# Designing a minibinder against a Bacillota peroxiredoxin

The target is a peroxiredoxin from Bacillota.

Target sequence: MAKLTVGDKLPNFTFDTPYQKGLSMYEELKKAPKTALVFLRYYGCPFCQFDMHSYEVSYDKITASGNQFFVVLQSDPDKLKKTLAGHPLPFPIICDPQMKLYKELEIPDGTGMTLAGPNTMTKAAAVKAAGYQHGDYEGIETQLPATFAVDQSGTVTYVHYAEFIDDSATDKQLIDLLA

Starting binder: MSADEELAQKILERLKKAEAKLEGEPRSYIKRELQRKTVEYAAEYSPDSKYSEEDLAKARQMLEDLLDVMY

Predicted complex (target, then binder):
Amino acid sequence: MAKLTVGDKLPNFTFDTPYQKGLSMYEELKKAPKTALVFLRYYGCPFCQFDMHSYEVSYDKITASGNQFFVVLQSDPDKLKKTLAGHPLPFPIICDPQMKLYKELEIPDGTGMTLAGPNTMTKAAAVKAAGYQHGDYEGIETQLPATFAVDQSGTVTYVHYAEFIDDSATDKQLIDLLA
Amino acid sequence: MSADEELAQKILERLKKAEAKLEGEPRSYIKRELQRKTVEYAAEYSPDSKYSEEDLAKARQMLEDLLDVMY
């Protein structure tokens, strides 16, 4: 399908998390007035680890209005379950190791260093200073992030397709989006 | 933009061109080549009124951090 724009319907899909299998996106949408889908890359990516830590730290603020969000990763659900056993996260992670959701939503990938833009070195320095190390590669290494928000009916209310690897949603952006 | 950030951006653009010539190579080889090119490209600069020795060191560190995080 074409890239989503505001006013489009999010396609329904089934998905797995590290802890539950066969969930329905449209059933989950009914649980809150607003839902964000935060597509990152994979768990071993230090940018993704940095982002997910910021979402964990700000979780109460992000969800203060009774809204919800899901992170999407190319990571395998069983492998991720083992990894998270030492550090559970308060938000669900949709596991898409076959890239079905990334492809369906036309979330682009880049090539090598073209993923780096004008702000990427600044974020990389922050990620490195926080102590994150590159872990295992999963899925397509060149995968770019994207962020969508939808209402309970599946109508898209926000969409951002990243141009660069550092252009994922910040915790501040999620707070504002799900206010 | 600070001088070290400006220099790092100039070297980054050169690294992008170098990487394009390595298409198809293993990622570990590409990382090593780009690390080597970072040292090589940074060494083309000498401290002067535009870029101090500290600016050169910081720019090199920014690029090394980027490669460690991306690869």

Every structure and outcome here is computed, and none has been confirmed by experiment.

## Along the binder's helices

We begin round 1 with L12I/R27Y/D68E, which is predicted to bind much more weakly than the starting design, so the start remains our template. The binder's R27 and D68 form salt bridges with the target's E141 and K128, and both bridges disappear. Tyrosine still lies against E141 but offers no charge, while the longer glutamate only grazes K128. Binder I12 keeps target M121 and trades A116 for M113. The lost charge pairs are plausible culprits, though the swaps cannot be separated.

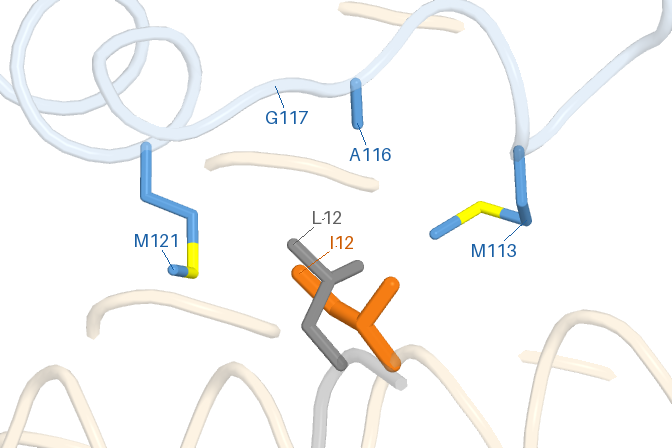
L12I beside target M113, A116 and M121, with the old side chain gray, the new one orange and the target's residues blue. Each close-up shows one of several predicted models, with close polar atoms joined by dashes; a bond that most other predictions lack is treated as absent in the text.

Round 2, A8W/M62L/D68S, also scores far below the template. Tryptophan reaches target P118 as well as M121, but leucine hardly meets M121, and serine gives up the K128 salt bridge. The binder's Q9 and L12 lose M121 too, suggesting that the bulky ring may crowd its neighbours.

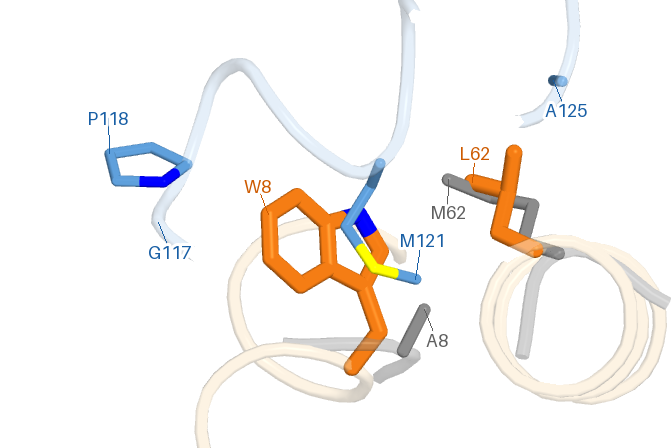
A8W and M62L near target P118, M121 and A125.

In round 3, L67A alone gives a predicted loss. This leucine on the binder's third helix rests against target M113, which alanine can scarcely reach. Binder M70 also loses target L115, so the leucine probably supports the surrounding hydrophobic packing.

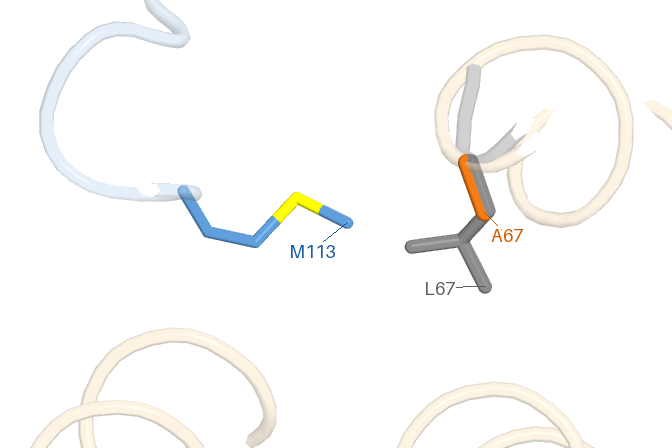
L67A next to target M113.

## The binder's tail and the surface around target M113

Round 4 makes the swap Y71F, which is predicted to bind more tightly and becomes the template. Both rings at the binder's last position lie against target M113, and both residues hydrogen-bond through their backbone to target Y137. The contacts therefore don't explain the gain, although a ring without a hydroxyl may better suit a greasy neighbour.

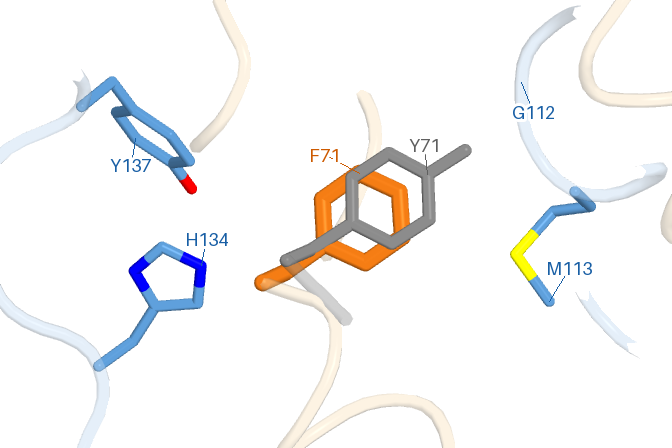
Y71F among target G112, M113, H134 and Y137.

With K16Y/L63V/L66I, round 5 is expected to be a much weaker binder. The binder's L66 nestles among target M113, T120, M121 and A124, whereas isoleucine, branching closer to the backbone, keeps only M121. The shorter V63 makes no steady contact. On the first helix, tyrosine loses the hydrogen bond from K16 to the backbone of target A116. Any of these could contribute.

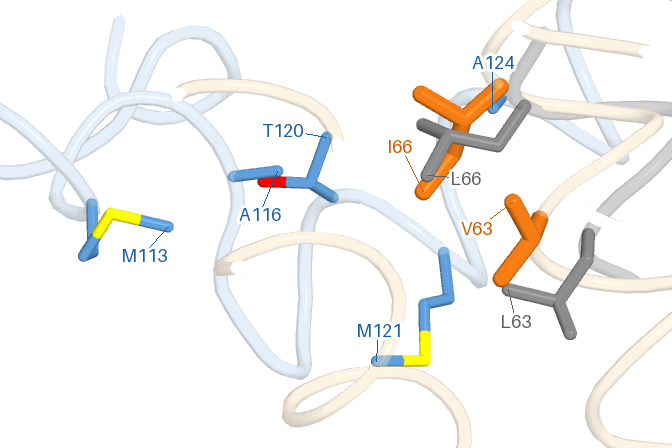
L66I and L63V facing target M113, T120, M121 and A124.

Round 6 tries Q9Y/K16G/F71Y, for a large predicted loss. Binder Y9 actually adds contact, packing along target G117, P118 and M121 and hydrogen-bonding to the G117 backbone. But glycine has no side chain to reach the A116 backbone or cover M113, and F71Y undoes the gain we just isolated.

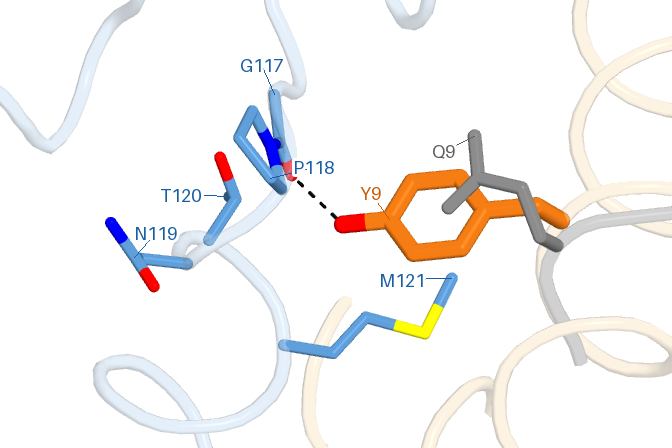
Q9Y beside target G117, P118 and M121.

F71L, in round 7, scores below the template. Leucine keeps the backbone hydrogen bond to target Y137 but no longer packs against M113, and the salt bridge from binder R27 to target E141 goes as well. Hydrophobicity alone seems insufficient here, and the ring's size or shape probably matters.

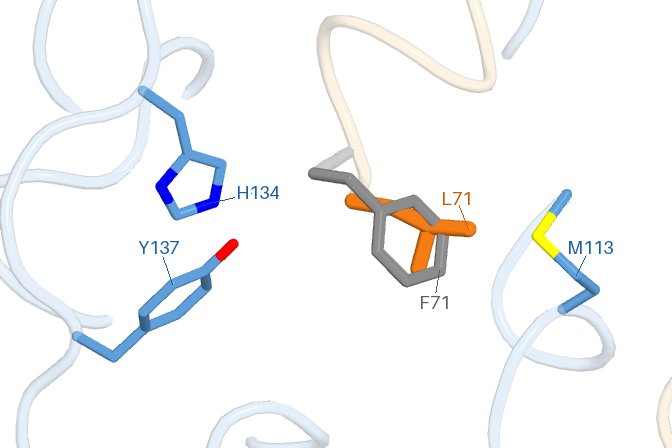
F71L near target M113, H134 and Y137.

## The rim and the charged contacts

For round 8, E23M/P47K/E64F brings a predicted gain, and all three swaps enter the template. None of the old residues touches the target consistently. Afterwards, M23 in a binder loop just brushes target T111, while K47 and F64 stay clear. The contacts offer little explanation, and no single swap can take the credit.

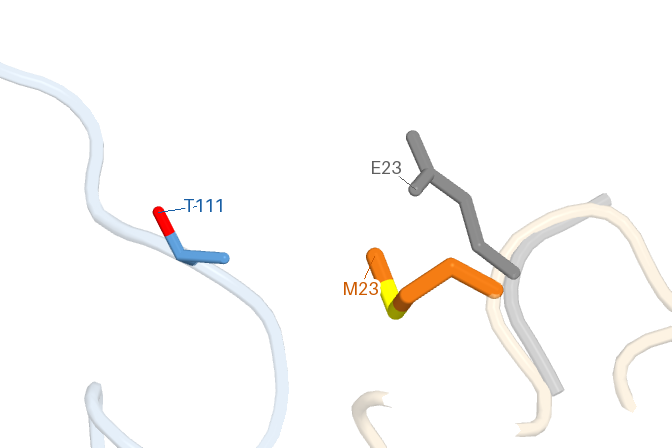
E23M next to target T111.

Round 9, Q9F/R27Y/D68P, is predicted to bind far more weakly. Phenylalanine cannot make Q9's hydrogen bond to the backbone of target P118, and the salt bridges to E141 and K128 vanish again. Proline may also distort the third helix, which would fit binder V69 losing target A124 and V127.

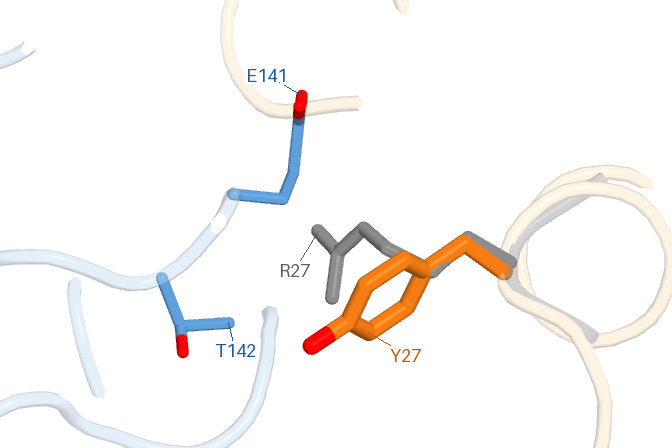
R27Y near target E141 and T142, with the old binder laid onto the new pose.

In round 10, L34F/D65W/M70Q scores far below the template, and the pose shifts. Tryptophan spreads over target P46, F47, A124, V127 and K128, but gives up D65's salt bridge to K128. Binder F34 still meets target M113. Q70 keeps M113 and L115, though it sets a polar amide against hydrophobic side chains. A broader contact evidently need not mean a better fit.

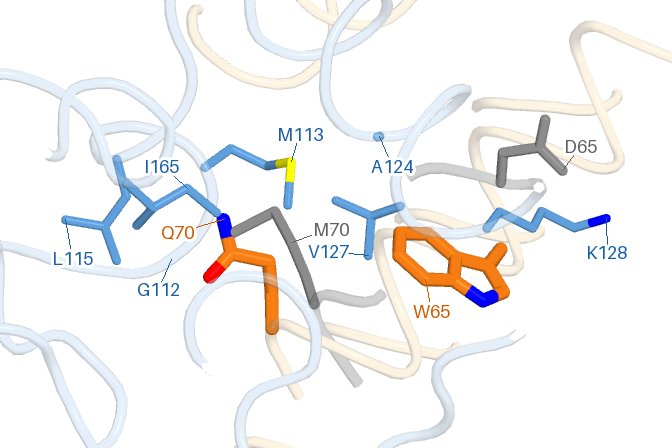
M70Q and D65W with target M113, L115, A124, V127 and K128.

A large predicted loss follows Q9E/L63K/D65P in round 11. The binder cannot be placed with confidence, so we have no new contacts to read. Chemically, the swaps put charges at two positions that packed against target M121, and replace a partner of K128 with a helix-breaking proline.

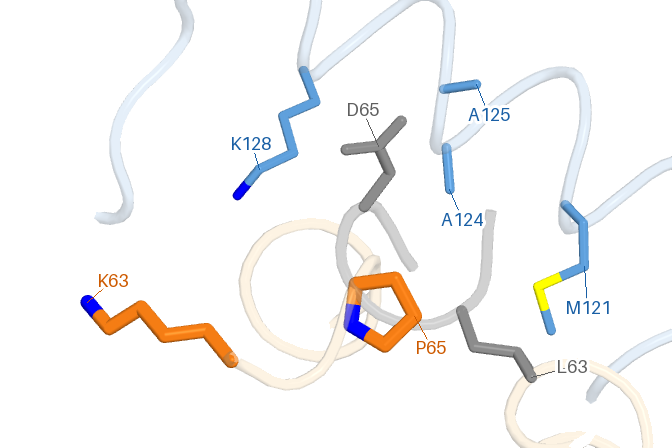
D65P and L63K with target M121, A124, A125 and K128.

## The target's P46 patch and G112 loop

Round 12, Q9R/V69A/F71N, is expected to be a weaker binder. The binder's V69 covers a hydrophobic patch of target P46, F47, A124 and V127, and alanine reaches only F47 and A124. Arginine loses the hydrogen bond to the P118 backbone. Asparagine keeps the bond to target Y137, which needs only the binder's backbone, but lacks the ring favored earlier.

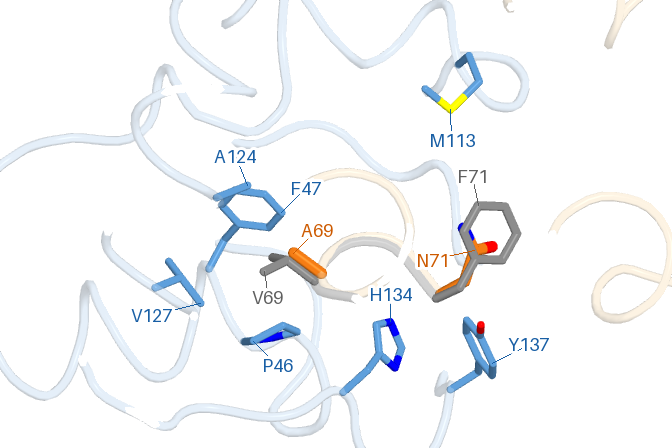
V69A and F71N with target P46, F47, A124, V127 and Y137.

Round 13 brings E19D/I30R/M62R, which scores above the template and replaces it. The shorter D19 keeps its packing on target M113 and its hydrogen bond to that backbone, but lets go of G112, which binder M23 now covers. R30 only skims G112, and R62 has less contact with M121 than methionine did. The source of the gain is unclear from these modest changes.

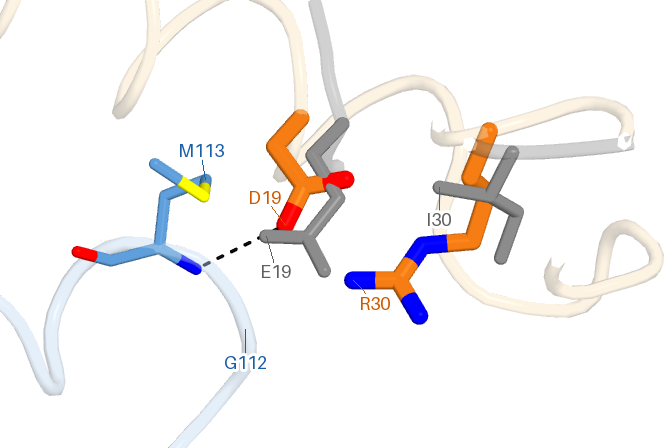
E19D and I30R beside target G112 and M113.

R27Y/L66M/V69A, in round 14, is predicted to bind much more weakly, with a shifted pose. Tyrosine again forfeits the salt bridge to target E141, and alanine again uncovers P46 and V127. Methionine picks up target A116 but loses M113 and A124. Like isoleucine before it, it fails to reproduce leucine's contacts.

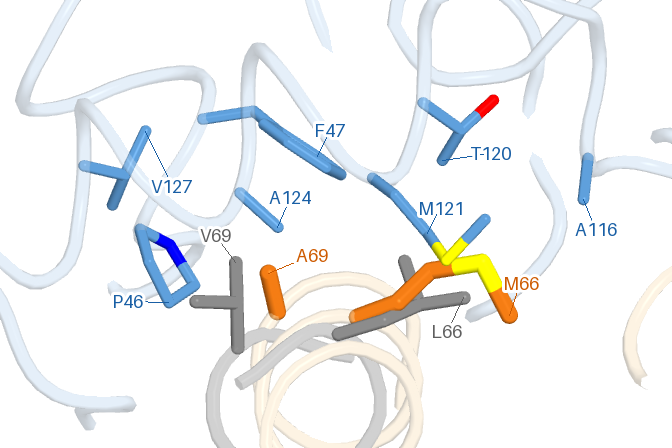
V69A and L66M facing target P46, F47, A116, M121, A124 and V127.

Round 15 tests E5L/R30F/R62K and gives a large predicted loss. Binder L5 barely reaches target M121, while F30 now packs against G112 and K62 against M121. Meanwhile, binder M23 moves from G112 to T111, and D68 loses its packing against K128. These rearrangements don't clearly account for so large a drop.

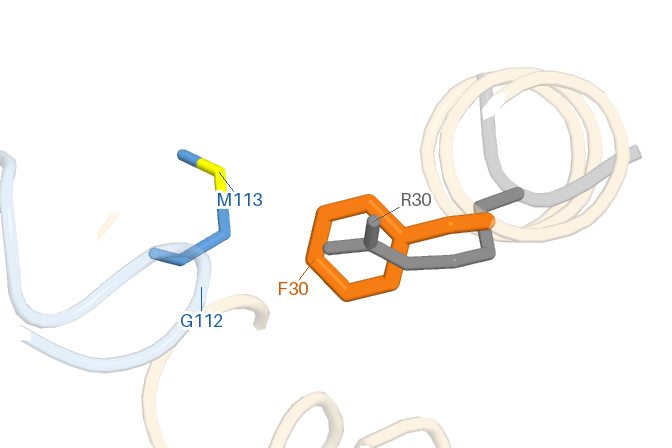
R30F beside target G112 and M113.

In round 16, Q9F/M70R/F71R scores far below the template. R70 gains a salt bridge with target E141 but abandons M113 and L115. R71 loses both the M113 packing and the backbone bond to Y137, and F9 again lacks the bond to P118. A new charge pair apparently cannot make up for all this.

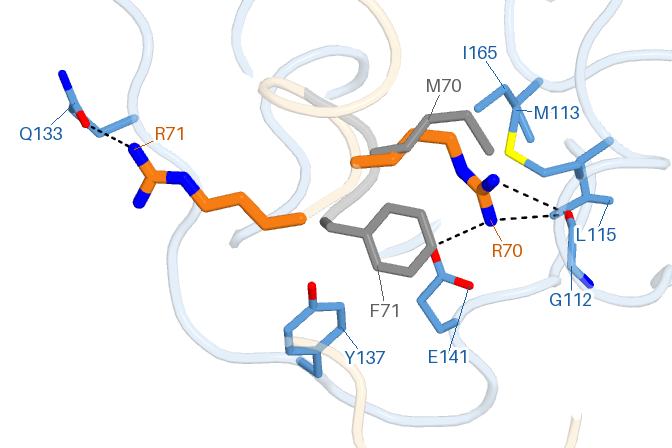
M70R and F71R with target M113, L115, Y137 and E141.

## What this target wants

The best design is the template from round 13. It carries E19D/E23M/I30R/P47K/M62R/E64F/Y71F and is predicted to bind far more tightly than the start, with a confidently modelled interface.

Final binder: MSADEELAQKILERLKKADAKLMGEPRSYRKRELQRKTVEYAAEYSKDSKYSEEDLAKARQRLFDLLDVMF

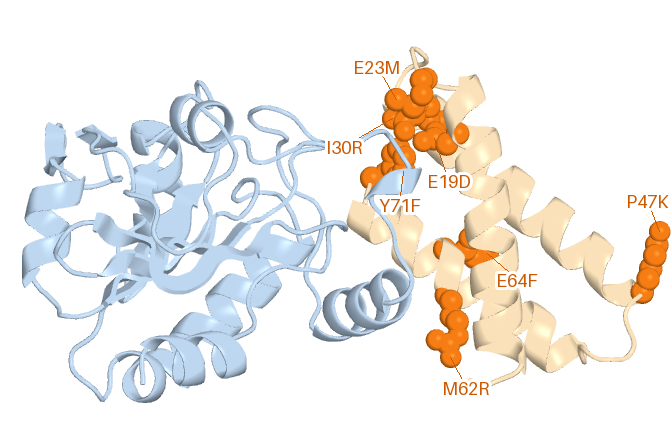
The whole final complex, with the target pale blue, the binder pale orange and side chains that differ from the start as orange spheres.

The predictions favor a hydrophobic centre around target M113 and M121, supplied by binder A8, L12, L34, L63, L66, L67 and M70, with V69 covering the target's P46 patch. Single swaps give the firmest lessons: leucine over alanine at binder position 67, and phenylalanine over tyrosine or leucine at 71.

Around that centre, they favor polar side chains that reach the target's backbone, with binder Q9 bonding to P118, K16 to A116 and D19 to M113. They also favor complementary charges, with binder R27 facing E141, and D65 and D68 facing K128. These preferences come from combined swaps and are less certain, as are the individual merits of the swaps kept from rounds 8 and 13.

The predictions argue against shrinking the central hydrophobic side chains or making them polar, putting proline in the third helix, and trading established salt bridges or hydrogen bonds for aromatic bulk, even when the larger residue touches more of the target.